The starting design is a 73-residue minibinder that sits against its target, a bacterial RidA family protein, using a strand and a helix. All structures and effects on binding described here come from a model, with nothing measured in the laboratory.

Target: MRVQFGDTVLLLISGTASVGPNGESLHPGDLRRQARRTFDNIKALLHSEAADWHDVVRTTVYLADMRDYDAFNEVRNAFYREETLIPFPASTCVEARLCRPDLLVEIEAMAVIPANRRA

Starting design: SNYPVLDFKGKSLEEIVAILKKQGVGKYIVEADSEERLNMIAAMAALQAADQRLSFDVRQIDPQRRYVLTIRQ

Predicted complex (target, then binder):
Amino acid sequence: MRVQFGDTVLLLISGTASVGPNGESLHPGDLRRQARRTFDNIKALLHSEAADWHDVVRTTVYLADMRDYDAFNEVRNAFYREETLIPFPASTCVEARLCRPDLLVEIEAMAVIPANRRA
Amino acid sequence: SNYPVLDFKGKSLEEIVAILKKQGVGKYIVEADSEERLNMIAAMAALQAADQRLSFDVRQIDPQRRYVLTIRQ
Repeated sequence: MRVQFGDTVLLLISGTASVGPNGESLHPGDLRRQARRTFDNIKALLHSEAADWHDVVRTTVYLADMRDYDAFNEVRNAFYREETLIPFPASTCVEARLCRPDLLVEIEAMAVIPANRRA
Repeated sequence: SNYPVLDFKGKSLEEIVAILKKQGVGKYIVEADSEERLNMIAAMAALQAADQRLSFDVRQIDPQRRYVLTIRQ
């Protein structure tokens, strides 16, 4: 979803999880592989909107179990370092029941891009 | 934890924005019920969109009531 105010566009990436091209759950029970897949899926969504992870200013992370917080952050930080993000996007992390029992993490992202960039 | 406490219970989006604008860099305990979660996220998003040097990291530390907030710039 795109929201424009002045010369700035907010790009809102809705909740994204560890799913394949046909919507099937990938890596059930494996928080670390699910987190990595989710970051890759968001990268693809950003690219489809002519954006990238460098445009992301914050994420909201929904964990099925907050005991996975440290493992999730390790994967996130590795991904952010691979993408050379400086600074890292800000994060809100909360516990939530996800829509599928085999999904352990869901992420929403907010990117900020200039209004003159082509969609 | 001995961090300052910010109380968002019963607060509107605009009230949360006002509270966050007053705070300096540092760590805080935030108290918010589940009803204020969306307002809290929206307030932080709006402030970061307006000043992209600003960062609000939030982690839930118990069910539906408390978060650790880190403000950086």

The binder's third strand pairs with a target strand: V58 forms backbone hydrogen bonds with target S91 and C93, and Q60 does so with C93. Alongside, the binder's second helix rests R37 on target V94, I41 on T92, A45 on M110 and Q48 on R58. Each round mutates the parent sequence, meaning the best design so far.

## Round 1: D57E+V58A

On the pairing strand, D57 lies against target A90 and hydrogen-bonds to the S91 backbone, while V58 covers target T92. What does D57E+V58A do?

It is predicted to be strongly deleterious, and no reliable bound arrangement emerges. The longer glutamate may misplace the hydrogen bond, or alanine may weaken the strand and its packing.

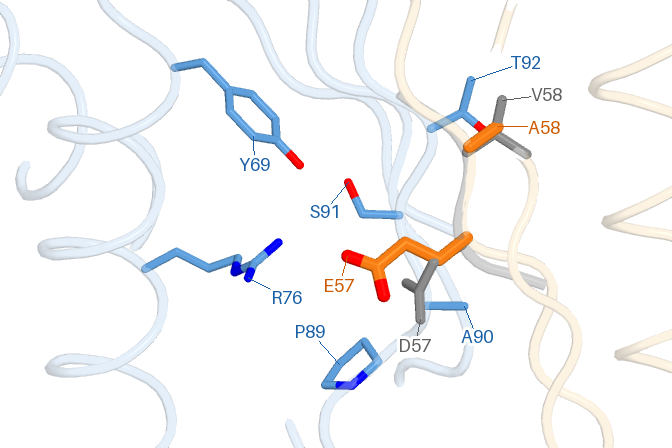
D57E+V58A near target A90, S91 and T92, with old side chains gray, new ones orange and target residues blue. In every panel, a dashed line is a polar contact in that particular model; a bond that most other predictions lack is treated as absent in the text.

## Round 2: F56A

F56, on the same strand, hydrogen-bonds to target R58 through its backbone. How does F56A fare?

The variant is a far poorer predicted binder, with no dependable placement. Alanine can make the same backbone bond, so the ring may matter indirectly in this sequence.

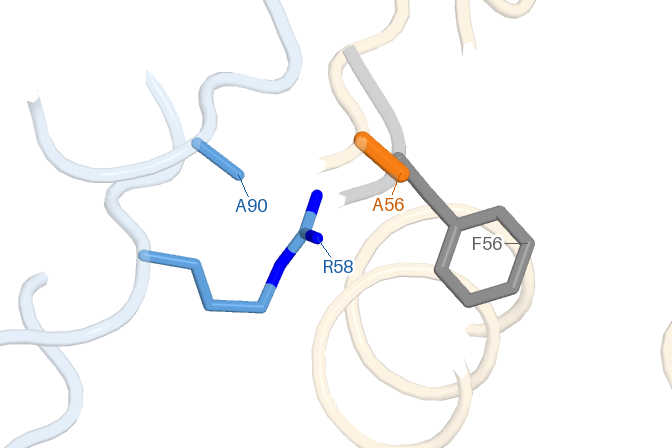
F56A, laid onto the parent's pose, near target R58 and A90.

## Round 3: F56M+V58T

What follows from F56M+V58T, at the strand positions that meet target R58 and T92?

The pair is predicted to impair binding, and the docking becomes uncertain. Threonine keeps valine's branched shape but adds a hydroxyl that may suit the packing less well, though methionine could also be responsible.

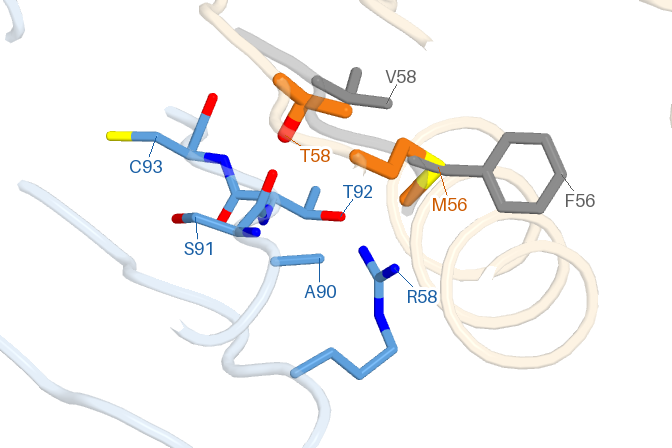
F56M+V58T, laid onto the parent's pose, near target R58, S91, T92 and C93.

## Round 4: P63D

P63 sits in a binder loop with no lasting target contact. What is the effect of P63D?

It is far inferior by the score, and the model cannot place the binder reliably. Contacts do not explain this; proline's rigidity may help shape the loop after the pairing strand.

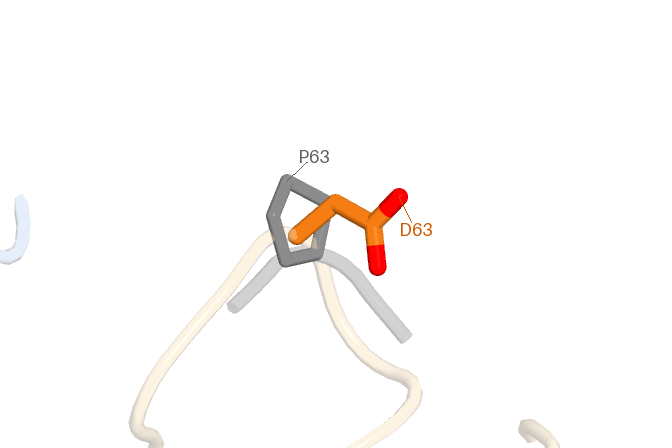
P63D, laid onto the parent's pose, with no target residue close enough to draw.

## Round 5: D57I+Q60R

Strand residue D57 bonds to the target's S91 backbone. Q60 pairs with target C93, lies against V94 and bonds to the E95 backbone. How does D57I+Q60R compare?

Predicted binding is severely impaired, leaving no trustworthy complex. Isoleucine cannot form a side-chain hydrogen bond and arginine may overshoot glutamine's site, so either could be at fault.

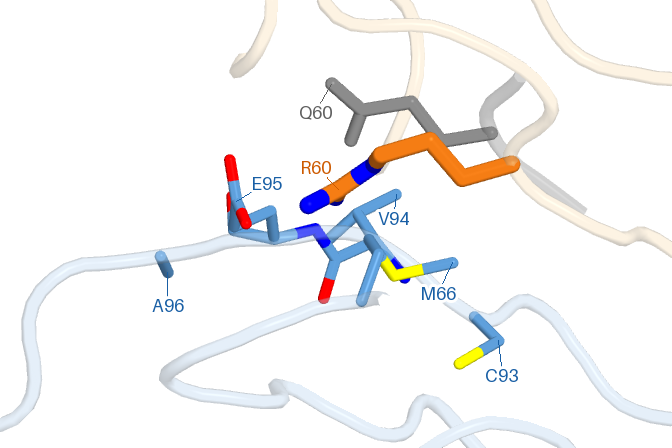
Q60R, laid onto the parent's pose, near target M66, C93, V94 and E95.

## Round 6: V25P

Binder loop residue V25 makes no consistent contact with the target. What happens with V25P?

The mutation is predicted to be highly deleterious, and the binder's position is unresolved. The interface offers no explanation, but proline may force a backbone shape that strains the fold.

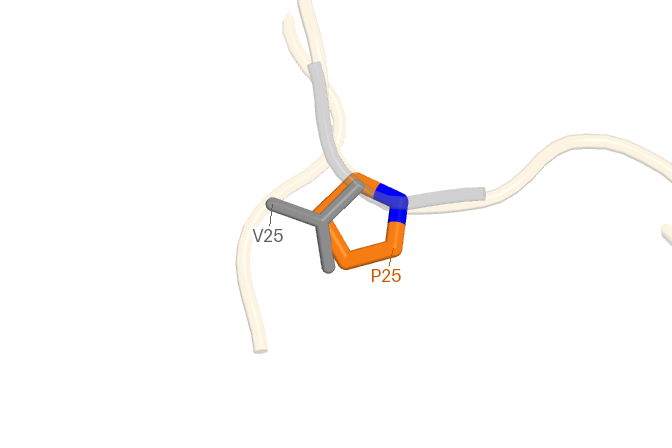
V25P, laid onto the parent's pose, with no target residue in range.

## Round 7: Q52M+Q60Y

Loop residue Q52 rests on target V112, and strand residue Q60 engages target C93 through E95. What comes of Q52M+Q60Y?

A much poorer predicted binder results, without a convincing placement. The rigid tyrosine ring may fail to reproduce glutamine's bond to E95, although its effect cannot be separated from methionine's.

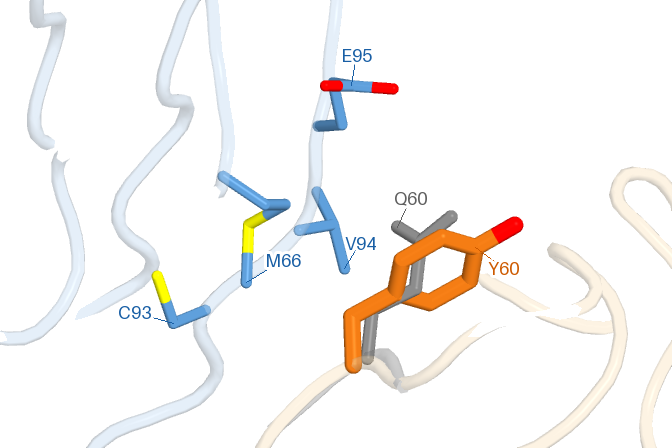
Q60Y, laid onto the parent's pose, near target M66, C93, V94 and E95.

## Round 8: L38Q+F56A

L38, in the second helix, has no regular target contact, while the F56 backbone bonds to target R58. What does L38Q+F56A yield?

The combination is predicted to be beneficial and becomes the parent sequence. A56 keeps the bond, and Q38 stays off the target. Q48 trades its hydrogen bond to target V57 for packing there, and R59 reaches target M66, while I41 and A45 loosen from target T92 and M110.

Only L38Q separates this variant from that of round 2, so it accounts for the difference, perhaps by altering how the helix sits within the binder.

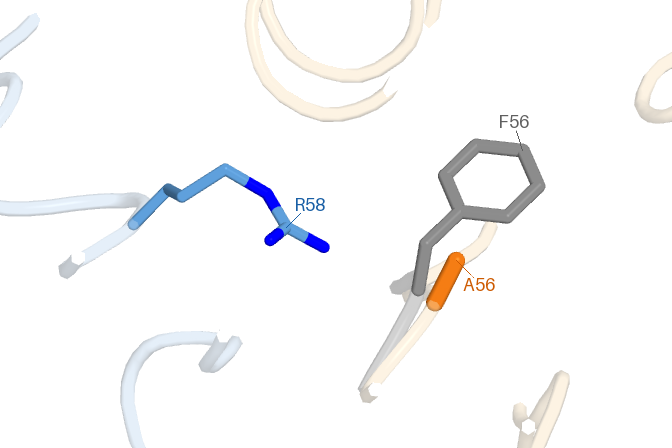
F56A beside target R58.

## Round 9: A56V+R59S

Along the strand, A56 bonds to target R58, and R59 lies across target M66 and Y69. Where does A56V+R59S leave the design?

By the score it is far inferior, with no well-defined bound position. Serine is probably too short to cover the methionine and aromatic ring as arginine does, but valine may contribute too.

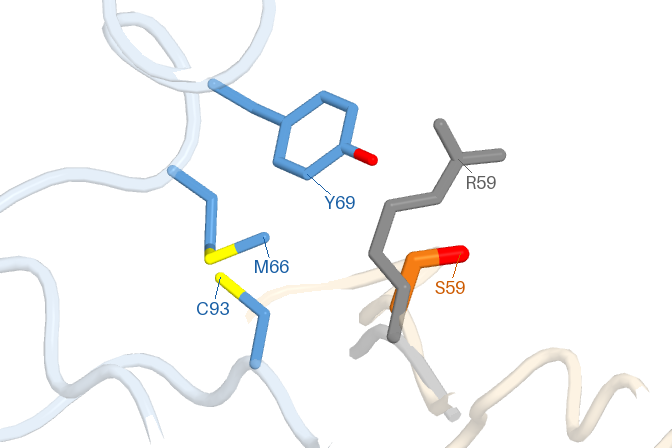
R59S, laid onto the parent's pose, near target M66, Y69 and C93.

## Round 10: A49Q+Q52A

Helix residue A49 grazes target M110, and loop residue Q52 now only brushes target V57 and V112. How does A49Q+Q52A fare?

It is a poorer predicted binder. Q49 lightly touches target L10 and M110, and A52 has no lasting contact. A45 returns to target M110, and Q48 regains its bond to target V57 but stops packing against R58. That loss, or the shortening at position 52, may outweigh the gains.

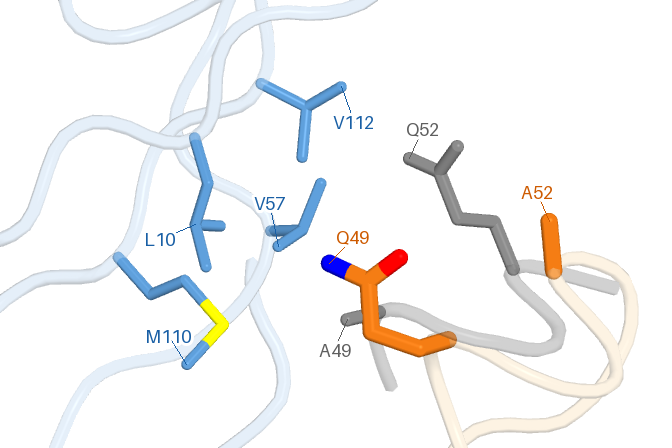
A49Q+Q52A near target L10, V57, M110 and V112.

## Round 11: I41F

From the second helix, I41 makes glancing contact with target T60, Y62 and T92. What does the larger side chain of I41F do?

It is predicted to impair binding greatly, and no reliable docking remains. Light contact need not mean spare room: the ring may be too bulky for this stretch of target sheet.

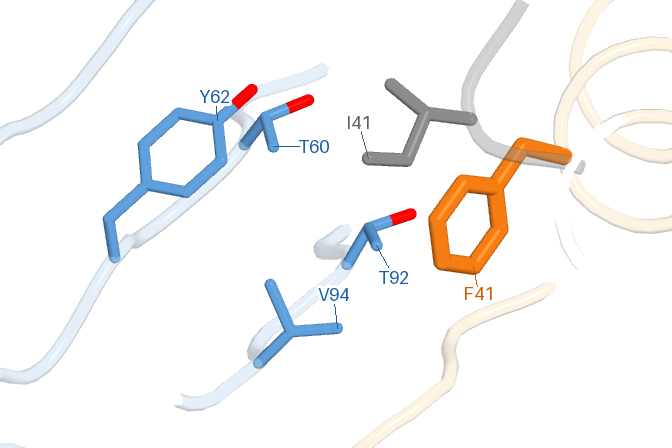
I41F near target T60, Y62, T92 and V94.

## Round 12: R37A+R72Q

Helix residue R37 lies on target V94 and bonds to the E95 backbone, while R72, near the binder's end, skims target F88, P89 and A90. What follows from R37A+R72Q?

The pair is predicted to be very deleterious, leaving the complex ill-defined. Alanine offers neither arginine's reach nor its hydrogen bonding, a plausible cause that this pair does not isolate.

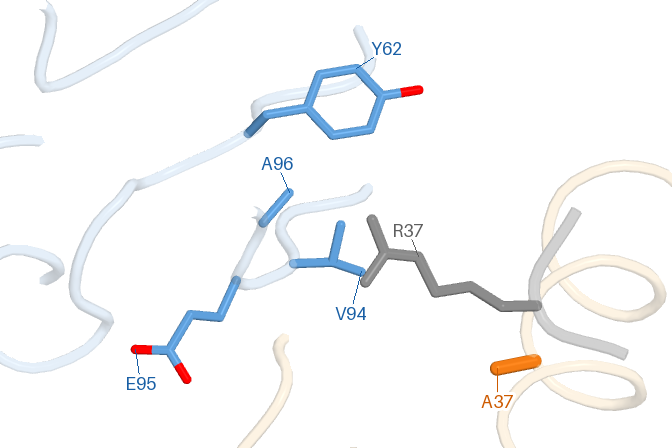
R37A near target Y62, V94, E95 and A96.

## Round 13: V58Y+R72F

V58 sits on target T92 at the centre of the strand pairing, and R72 brushes target F88 through A90. How does V58Y+R72F compare?

This is a far poorer predicted binder whose placement is uncertain. Tyrosine might wedge the paired strands apart, though the phenylalanine could share the blame.

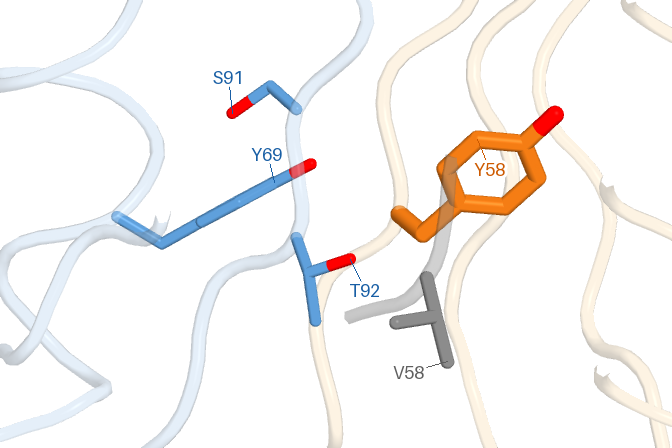
V58Y near target Y69, S91 and T92.

## Round 14: M44Y

Helix residue M44 lies against target R58 and bonds to it through its own backbone. What is the effect of M44Y?

The variant is much inferior by the score and lacks a credible bound arrangement. Flexible methionine can probably fit around the arginine in a way that a stiff ring cannot.

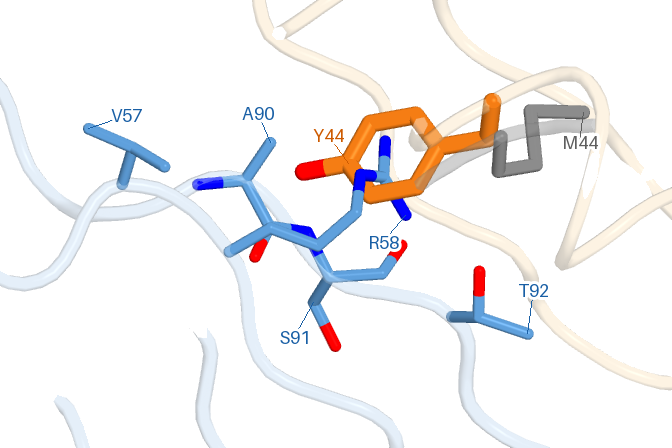
M44Y, laid onto the parent's pose, near target V57, R58 and T92.

## Round 15: A56F

The A56 backbone bonds to target R58. What happens when A56F restores the original strand residue, now alongside Q38?

It is predicted to improve binding greatly, and the variant becomes the parent sequence. The backbone bond persists, I41 and A45 settle back onto target T92 and M110, and Q48 again bonds to target V57 instead of packing there. The ring may influence how the helix is seated. This design differs from the start only by L38Q, which supports that mutation's predicted benefit.

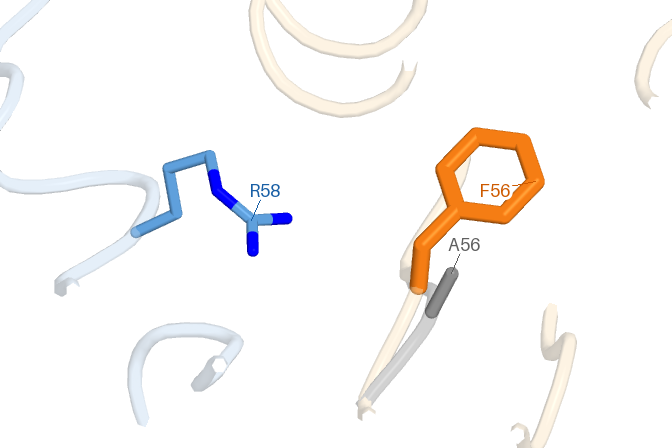
A56F beside target R58.

## Round 16: M40F+P63D

Neither M40 in the second helix nor P63 in its loop holds a contact with the target. What does M40F+P63D do?

Predicted binding is sharply impaired, with no settled position for the binder. Contacts give no reason. P63D alone was damaging in round 4 and may suffice here, leaving the effect of M40F unknown.

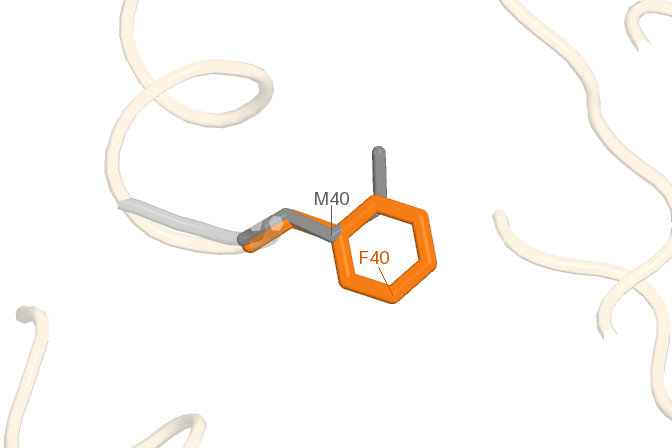
M40F, laid onto the parent's pose, with no target residue near enough to show.

## Round 17: K21R+F56A

K21, in the first helix, has no persistent target contact, and F56 makes the backbone bond to target R58. What comes of K21R+F56A?

It is far superior by the score and becomes the parent sequence. R21 stays off the target, and A56 keeps the bond. I41 shifts from target T92 to V94, M44 settles against target R58, and A45 loosens from target M110. Q48 packs against target V57 in place of bonding to it.

Only K21R distinguishes this design from that of round 8, so it accounts for the gain between them. With no direct contact to explain this, an effect on the binder's fold is plausible.

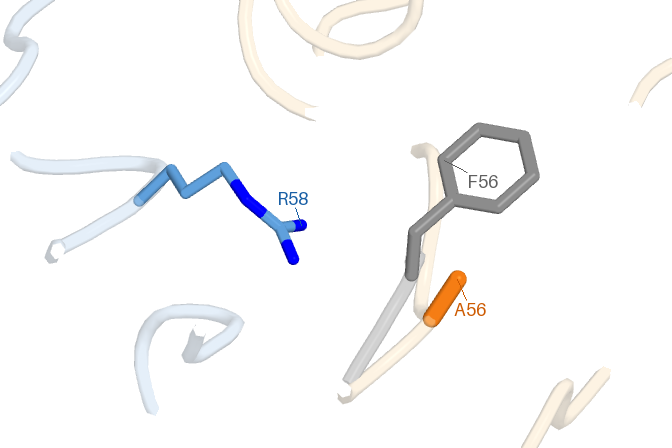
F56A next to target R58.

## Round 18: D57N

Strand residue D57 hydrogen-bonds to the target's S91 backbone. How does D57N, similar in size but uncharged, fare?

It is predicted to be strongly deleterious, and no dependable complex emerges. The site seems to need the carboxylate, either for its charge or because both its oxygens accept hydrogen bonds.

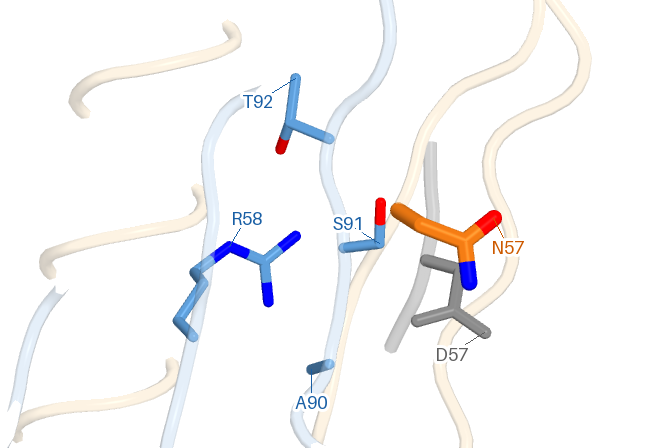
D57N, laid onto the parent's pose, near target R58, A90, S91 and T92.

## The final design

The best design comes from round 17 and carries K21R+L38Q+F56A. It is a far better predicted binder than the start, with a confidently modelled interface.

Final design: SNYPVLDFKGKSLEEIVAILRKQGVGKYIVEADSEERQNMIAAMAALQAADQRLSADVRQIDPQRRYVLTIRQ

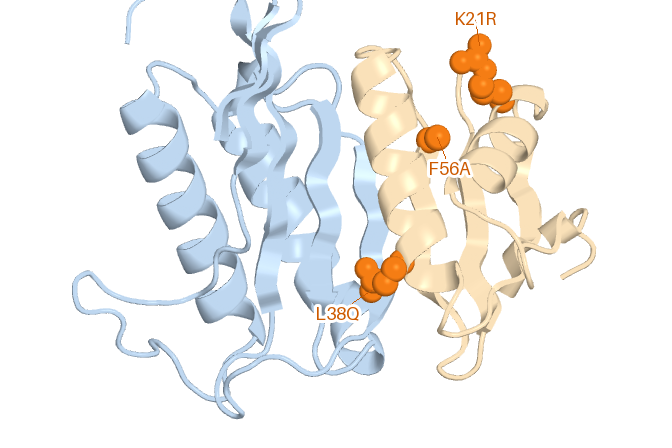
The final complex, with the target pale blue, the binder pale orange and side chains that differ from the start as orange spheres.

The predictions favor a binder strand paired with target S91 to C93. It carries aspartate at 57 for the S91 backbone, compact valine at 58 over T92, long arginine at 59 against Y69, and glutamine at 60 reaching M66 and E95. Of these preferences, only the aspartate is tested in isolation.

On the helix, they favor R37 and a moderately sized aliphatic I41 over target V94, with flexible M44 and hydrogen-bonding Q48 at target R58. Small A49 meets target L10 and M110, while beyond the helix Q52 covers target V112 and Y67 joins in at V94.

Position 56 bonds through its backbone and takes alanine or phenylalanine depending on the rest of the binder, where Q38 and R21 appear to help indirectly. The predictions argue against aromatic rings at 41 and 44, and less certainly at 58 and 60. They also disfavor neutralizing D57, introducing proline at 25 or replacing P63 with aspartate.